Mutations of an antibody Fv against a DUF7352 domain-containing protein

The target was a DUF7352 domain-containing protein from Oceanospirillaceae.

Target sequence, possibly a single domain of the protein: MKAIHKYRLEASESLSILHLRQGFRIVRFEYLVAERGLFLWVEEPLRADIPQVEVAFKVALTGKPVAMHYEYRDTALDPFGGEGYHLYQVKEKAAYQALQPAA

Starting Fv, numbered sequentially along each chain: VH: DVKLVESGGGLVKLGGSLKLSCAASGFNFLLYDLSWVRQTPEKRLELVAVIKAEDGKTYYPDTVKGRFTISRDNAQNTLYLQMSSLKSEDTALYYCARAYHNGIWFVDYWGQGTTLTVSS VL: DVVMTQTPLSLPVSLGDQASISCRSSQSLLSRNGIQVLHWYLQKPGQSPKLLIYKATERFSGVPDRFSGSGSGTDFTLKISRVEAEDLGVYFCSQSLGNTVTFGGGTKLEIK

Predicted complex (target, then binder):
Amino acid sequence: MKAIHKYRLEASESLSILHLRQGFRIVRFEYLVAERGLFLWVEEPLRADIPQVEVAFKVALTGKPVAMHYEYRDTALDPFGGEGYHLYQVKEKAAYQALQPAA
Amino acid sequence: DVKLVESGGGLVKLGGSLKLSCAASGFNFLLYDLSWVRQTPEKRLELVAVIKAEDGKTYYPDTVKGRFTISRDNAQNTLYLQMSSLKSEDTALYYCARAYHNGIWFVDYWGQGTTLTVSS
Amino acid sequence: DVVMTQTPLSLPVSLGDQASISCRSSQSLLSRNGIQVLHWYLQKPGQSPKLLIYKATERFSGVPDRFSGSGSGTDFTLKISRVEAEDLGVYFCSQSLGNTVTFGGGTKLEIK
């Protein structure tokens, strides 16, 4: 058994973190006018024995930089202002840690 | 399981300096924004610093801006708060706190806290 | 900054009573995305605060369903349907709109 779940996201200086079942598939990323927000649809296994994992996403505005190891997934367009919201998945690459500022 | 353990609190004179540490475990440290929240003797809670996961940007309220510095060591999973020019109103229990973001931003886990006392 | 005002400051109850705690903000906590950015924490005696309710109405993992949150805009309520001994402590509301986080002054739930 599997189902598509809906998650709210937001363009932010913070990474968006979801707890998703392994074997998930990103289906669609859209701005919903009726709910005034950005949403991500993800297909997930429903089996309880499949573990959840932390999955981080970056929602970036057009022209804003993201790290080279982030993987592009989809783009949502704001129908009111023409703004583009670009969804990237943070991948587990060694370079991810090297891009964060040291204290 | 999420675990945050603060250390480094103590007694410090007015105008002094102190550095707090927070050891984190049970989650992917690199993905989460982190913060310090203090609880005054009057039991009021105040956010005193935030550090962002992705780019390391920091945010401070005006009450501590210029005096406090938050930092993180991602290799050691450790959060720091460097405090200087300490005032009597900085006396508090200081909590390490994890922030969660999934469309909204909020503190979800707190440590046990470490006490700073500023004496004249 | 957004000022958070809690009432009452102290709420004496008997075990099994219903309890109701109010939180008011100096400005609307409705985000541009339609979310009420208001959260509730419980600090039990001798412990650090723990998250109970986020987004005004959502119970955090492991929080019993006797806790419920309601409200919108500037006026919010936390209800406990049947108070148990483990519910005693200080309740804080908090807003996290933008990069500024502020807390209410707390409401102490204690035995009569």

All structures and outcomes here were computed by a structure prediction model, not measured, and real binding may differ.

Design 1. Heavy-chain His101Tyr, in CDR-H3, was predicted to be deleterious. The histidine had lain along target Ser12, Ser14, Leu15 and Ser16, hydrogen bonding to Ser16 and to the backbone of Leu15. Tyrosine kept the contact with Ser16 and the main-chain hydrogen bond to target Ile17, and it reached target Glu10 with a new hydrogen bond, but the other interactions were lost. The compact imidazole, which can both donate and accept hydrogen bonds, probably suited this serine-rich stretch better than the longer phenol. The starting design remained the baseline.

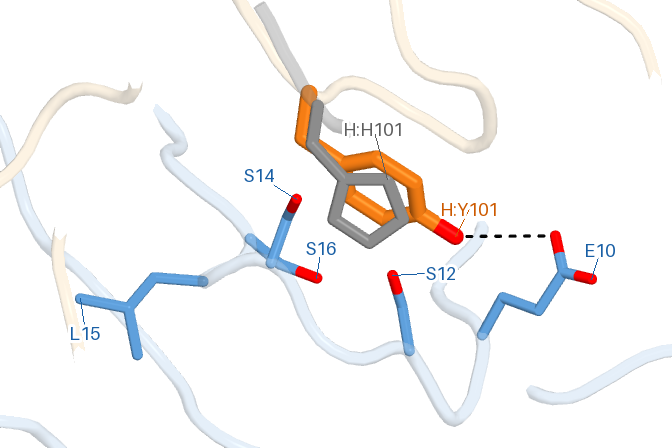
Heavy-chain His101Tyr, with the old side chain in gray, the new one in orange, and target Glu10, Ser12, Ser14, Leu15 and Ser16 in blue. These views use one predicted model apiece and draw its polar contacts as dashes; only those that persist from model to model count as bonds in the text.

Design 2. With heavy-chain Asn28Ser, in CDR-H1, the modelled interface was essentially unchanged. Both residues hydrogen bonded to target Glu54 through their backbone, an interaction that needs no particular side chain. Serine added a further hydrogen bond to the same glutamate, but this brought no clear gain, perhaps because water competes well for such bonds. Asn28 was kept.

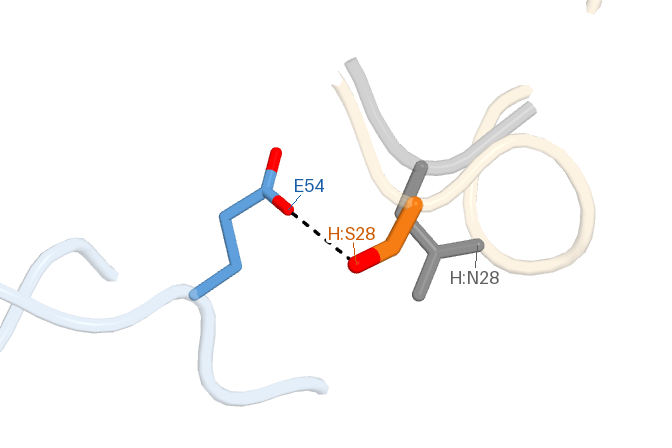
Heavy-chain Asn28Ser beside target Glu54.

Design 3. Heavy-chain Lys52Trp, in CDR-H2, ranked far lower than the baseline. The lysine had hydrogen bonded to Ser14 in a target loop, whereas the tryptophan variant could not be placed on the target with confidence. A rigid, bulky indole may not have fitted where a slender chain had delivered an amino group, although the uncertain structure left the cause open. The mutation was dropped.

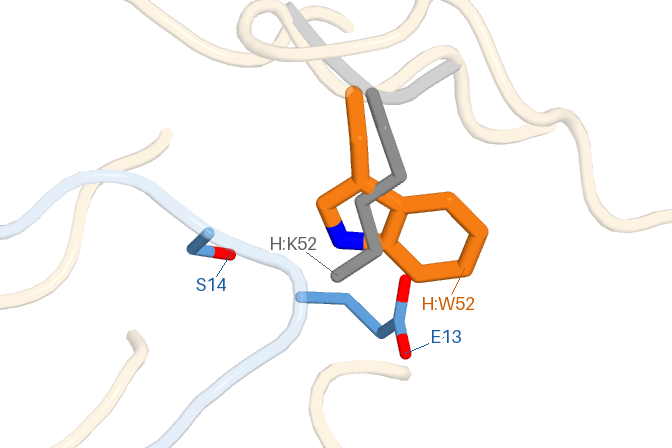
Heavy-chain Lys52Trp with target Glu13 and Ser14.

Design 4. The modelled interface deteriorated sharply with heavy-chain Tyr32Gln, in CDR-H1. The tyrosine had rested against Ile17 and Glu54, both in target strands, and hydrogen bonded to the glutamate. No reliable binding arrangement emerged with glutamine. An amide can form hydrogen bonds but lacks the broad face of an aromatic ring, so the position likely needed nonpolar packing as well as a polar tip. Tyr32 stayed.

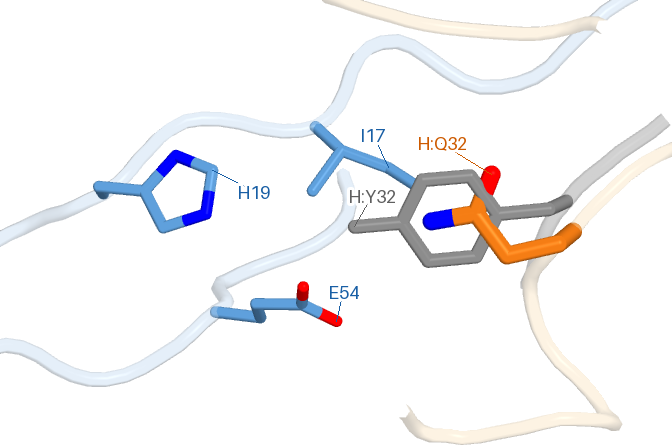
Heavy-chain Tyr32Gln with target Ile17, His19 and Glu54.

Design 5. Heavy-chain Asp55Glu, in CDR-H2, was predicted to be neutral. Neither residue made a persistent contact with the target. The mutation preserved the negative charge and lengthened the side chain by one methylene, which apparently brought no partner within reach. The baseline was unchanged.

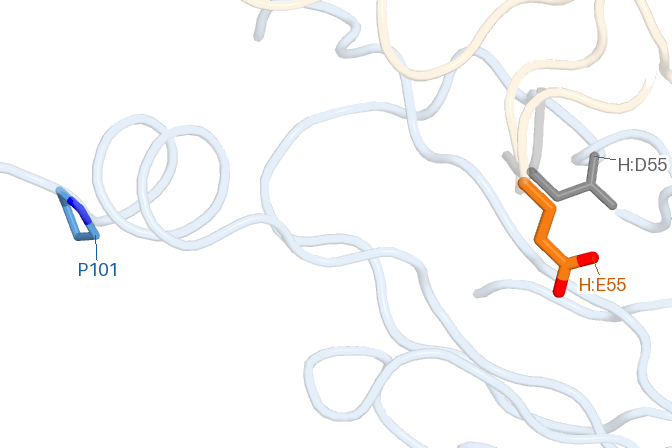
Heavy-chain Asp55Glu, shown with target Pro101.

Design 6. Heavy-chain Tyr59Ala, also in CDR-H2, was computed to be unfavorable. Neither tyrosine nor alanine touched the target consistently, but contacts changed elsewhere. Heavy-chain Asp55 came close to the like-charged target Glu13, and heavy-chain His101 lost its packing and hydrogen bond with target Ser16. The ring may have helped to position the neighboring binding loops, a role that direct contacts alone would not reveal. Tyr59 was retained.

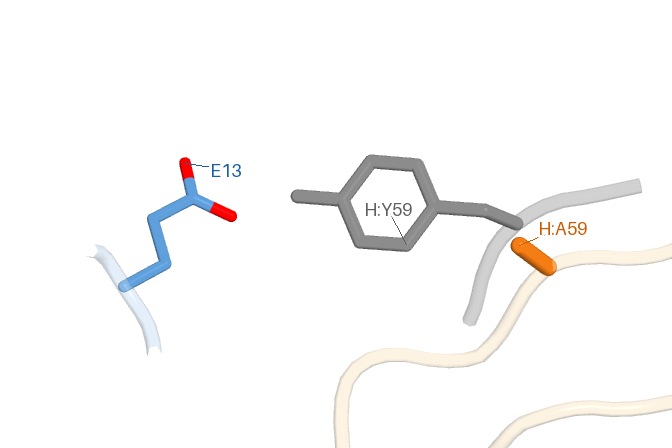
Heavy-chain Tyr59Ala with target Glu13.

Design 7. Light-chain Asn33Thr, in CDR-L1, ranked about level with the baseline. The asparagine had made a backbone hydrogen bond to target Arg8, while threonine only grazed target Arg8 and Arg36. Since losing that bond had no evident cost, it probably contributed little in this setting. The mutation was not adopted.

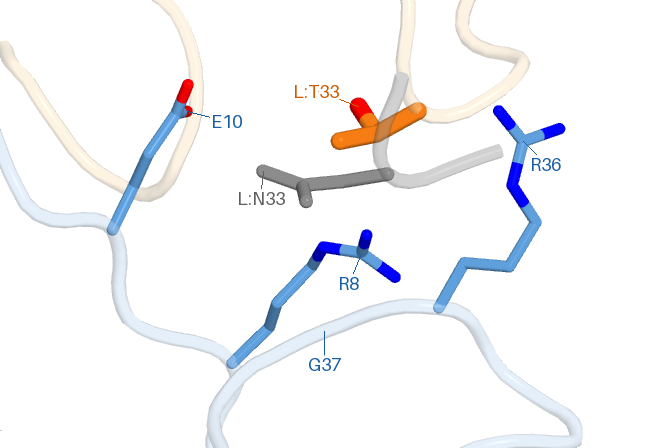
Light-chain Asn33Thr with target Arg8, Glu10, Arg36 and Gly37.

Design 8. For heavy-chain Asp33Val, in CDR-H1, the predicted effect was strongly deleterious. The aspartate had hydrogen bonded to target Ser14, the same residue engaged by heavy-chain Lys52. With valine, the model found no dependable placement of the antibody. A carboxylate is a good acceptor for a serine hydroxyl and the valine side chain cannot hydrogen bond, so the loss of this polar anchor was a plausible cause. Asp33 was kept.

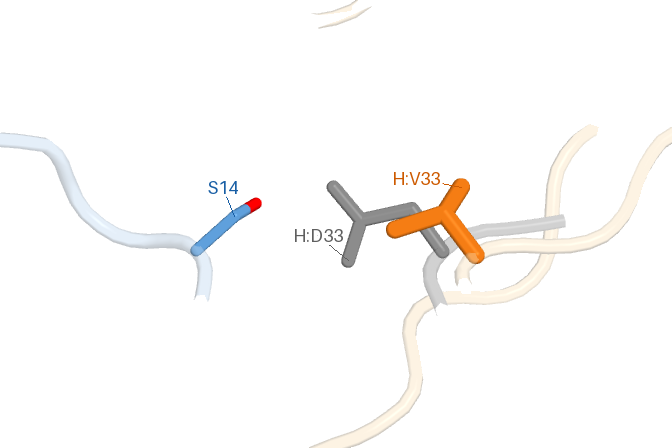
Heavy-chain Asp33Val beside target Ser14.

Design 9. Heavy-chain Asp33Thr ranked far lower than the baseline. The aspartate's hydrogen bond to target Ser14 again gave way to an uncertain complex. Threonine resembles valine in shape but carries a hydroxyl, so polarity alone did not appear to be enough. The charge or geometry of the carboxylate probably mattered, and the baseline stood.

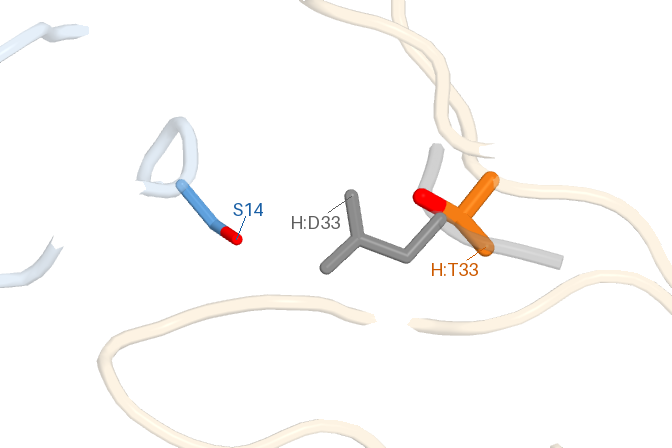
Heavy-chain Asp33Thr and target Ser14.

Design 10. Heavy-chain Asp55Ile made little difference to the modelled interface. Like the aspartate, isoleucine had no lasting contact with the target. Elsewhere, heavy-chain Lys57 came to rest against target Glu13, and heavy-chain Asn28 lost its backbone hydrogen bond to target Glu54. Tolerance of a branched hydrocarbon suggested that the charge at position 55 was dispensable, but there was no gain to carry forward.

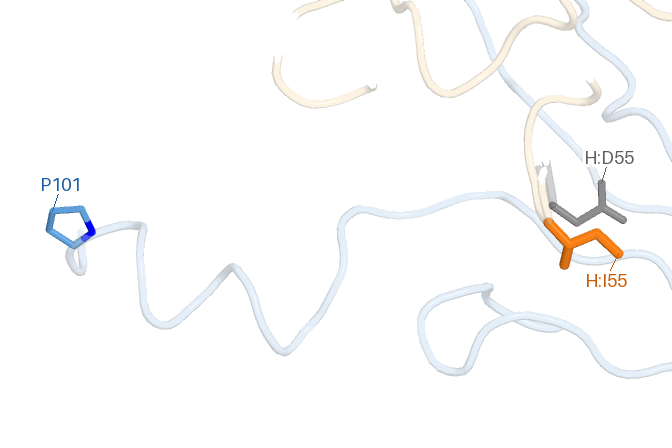
Heavy-chain Asp55Ile, shown with target Pro101.

Design 11. Heavy-chain Asp33Gly was computed to be highly unfavorable. It removed the side chain that had hydrogen bonded to target Ser14, and the orientation of the antibody became unreliable. Valine and threonine might have crowded the site with their branched side chains, but glycine could not. The missing carboxylate was the simpler explanation for all three, and Asp33 remained.

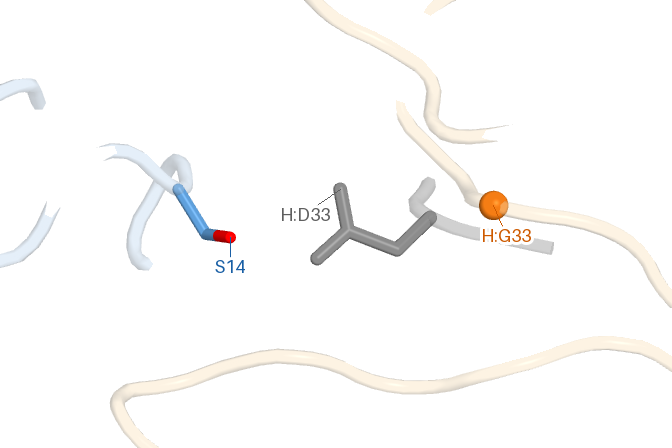
Heavy-chain Asp33Gly next to target Ser14.

Design 12. With heavy-chain Asp33Ile, the modelled interface deteriorated severely. Isoleucine offered more nonpolar surface than valine but nothing to replace the hydrogen bond to target Ser14, and the complex could not be modelled with confidence. Tiny, hydroxyl-bearing and hydrophobic replacements had now all fared alike, which pointed to a specific need for the acidic group. The mutation was discarded.

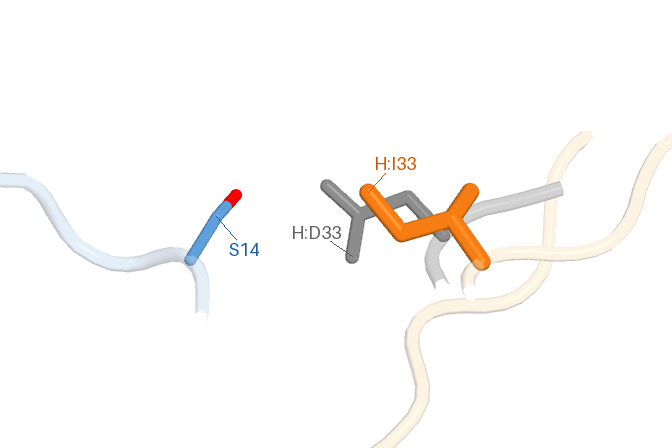
Heavy-chain Asp33Ile with target Ser14.

Design 13. The predicted effect of heavy-chain Asp55Gly was neutral. Neither residue engaged the target steadily. With glutamate, isoleucine and glycine all tolerated, this side chain seemed to matter little for either recognition or the shape of CDR-H2. The starting design was still the baseline.

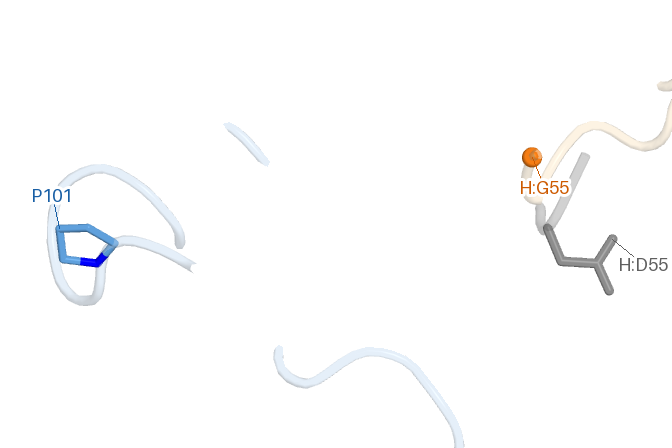
Heavy-chain Asp55Gly, shown with target Pro101.

Design 14. Heavy-chain Gly103Leu, in CDR-H3, ranked far higher than the baseline. Glycine had only brushed target Arg8, Leu9 and Glu10, where a strand runs into a loop, and leucine packed against all of them. It probably filled unused space, meeting both the target's leucine and the aliphatic portions of the charged residues. Other contacts shifted too. Heavy-chain Leu31 gained packing on target Val90, heavy-chain Arg98 formed a salt bridge with target Glu54, and heavy-chain His101 hydrogen bonded to target Ser12. His101 meanwhile gave up its packing on target Leu15 and its hydrogen bond to target Ser16, and heavy-chain Glu54 lost its hydrogen bond to target Tyr70. The gain may therefore have reflected a wider resettling as well as the local packing. This design became the baseline.

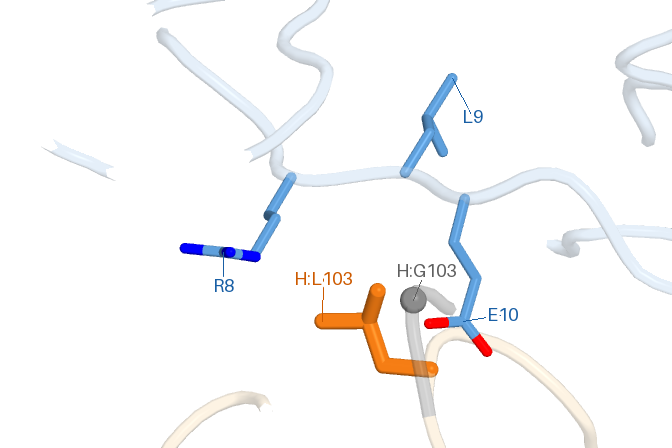
Heavy-chain Gly103Leu with target Arg8, Leu9 and Glu10.

Design 15. Heavy-chain Glu54Asp, in CDR-H2, was computed to be favorable on the Gly103Leu baseline. Both acidic residues packed against target Leu15, Lys58 and Tyr70 and formed a salt bridge with the lysine. Aspartate also restored the hydrogen bond to target Tyr70 that had been lost in design 14. The shorter, less flexible side chain likely held its carboxylate where it could serve both partners. The mutation joined Gly103Leu in the baseline.

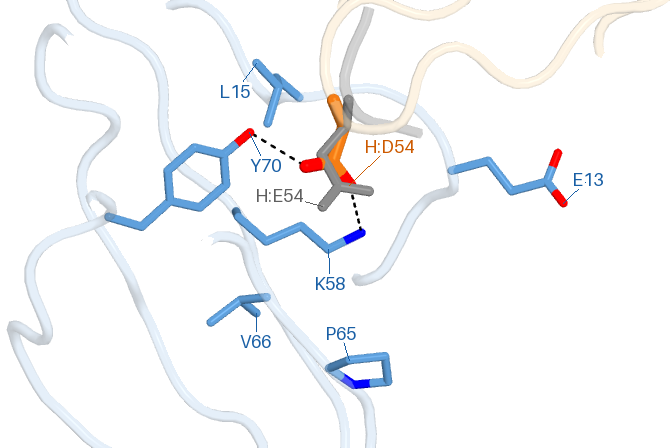
Heavy-chain Glu54Asp with target Glu13, Leu15, Lys58, Pro65, Val66 and Tyr70.

Design 16. The modelled interface improved with heavy-chain Leu30Tyr, in CDR-H1. The leucine had contacted target Tyr96 and Gln97 in the starting design, but in the current baseline it merely skimmed target Glu92. Tyrosine packed against both Val90 and Glu92 in that target loop. Its longer ring plausibly covered the valine, with a hydroxyl that could tolerate the charged surroundings. In addition, heavy-chain Asn28 gained a hydrogen bond to target Glu54, and heavy-chain Asp54 gained a backbone hydrogen bond to target Tyr70. The mutation was carried forward.

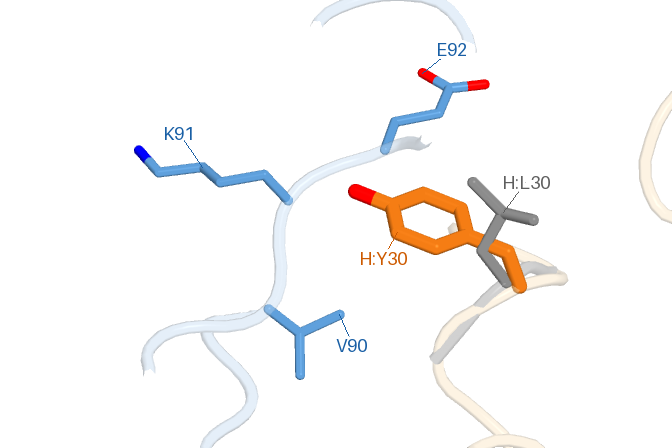
Heavy-chain Leu30Tyr with target Val90, Lys91 and Glu92.

The best design overall was design 16, which carried heavy-chain Leu30Tyr/Glu54Asp/Gly103Leu and the original light chain. It ranked far higher than the starting design, and its interface was predicted with confidence.

Final sequence: VH: DVKLVESGGGLVKLGGSLKLSCAASGFNFYLYDLSWVRQTPEKRLELVAVIKADDGKTYYPDTVKGRFTISRDNAQNTLYLQMSSLKSEDTALYYCARAYHNLIWFVDYWGQGTTLTVSS VL: DVVMTQTPLSLPVSLGDQASISCRSSQSLLSRNGIQVLHWYLQKPGQSPKLLIYKATERFSGVPDRFSGSGSGTDFTLKISRVEAEDLGVYFCSQSLGNTVTFGGGTKLEIK

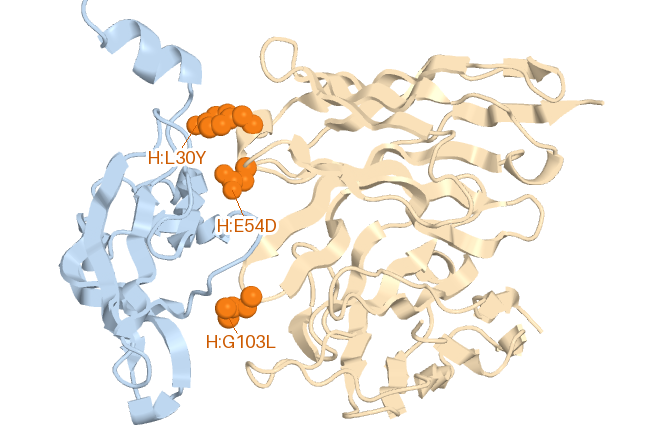
The whole final complex, with the target in pale blue, the antibody in pale orange and the side chains that differ from the start as orange spheres.

The predictions favored a polar core built mainly by the heavy chain around target Ser12 to Ile17. On the heavy chain, this meant an aspartate at 33 and a slender hydrogen-bond donor, lysine, at 52, both directed at target Ser14. It also meant a compact histidine at 101 along target Ser12 to Leu15, and a tyrosine at 32 against target Ile17 and Glu54. Around this core, the predictions preferred larger side chains where contact had been slight: heavy-chain Leu103 against target Arg8 to Glu10, and heavy-chain Tyr30 against target Val90 and Glu92. A short acidic residue at heavy-chain 54 best suited target Lys58 and Tyr70.

Acidic target residues also found basic partners in the final model, with target Glu54, Glu13 and Glu10 pairing with heavy-chain Arg98, heavy-chain Lys57 and light-chain Arg32, respectively, although these pairs were not tested by mutation. Heavy-chain 28 and 55 and light-chain 33 tolerated the replacements tried without predicted gain. The predictions argued against removing the carboxylate at heavy-chain 33, placing larger aromatics at heavy-chain 52 or 101, and giving up the ring at heavy-chain 32. They also favored keeping heavy-chain Tyr59, which mattered even when it made no regular contact and which hydrogen bonded to target Glu13 in the final model.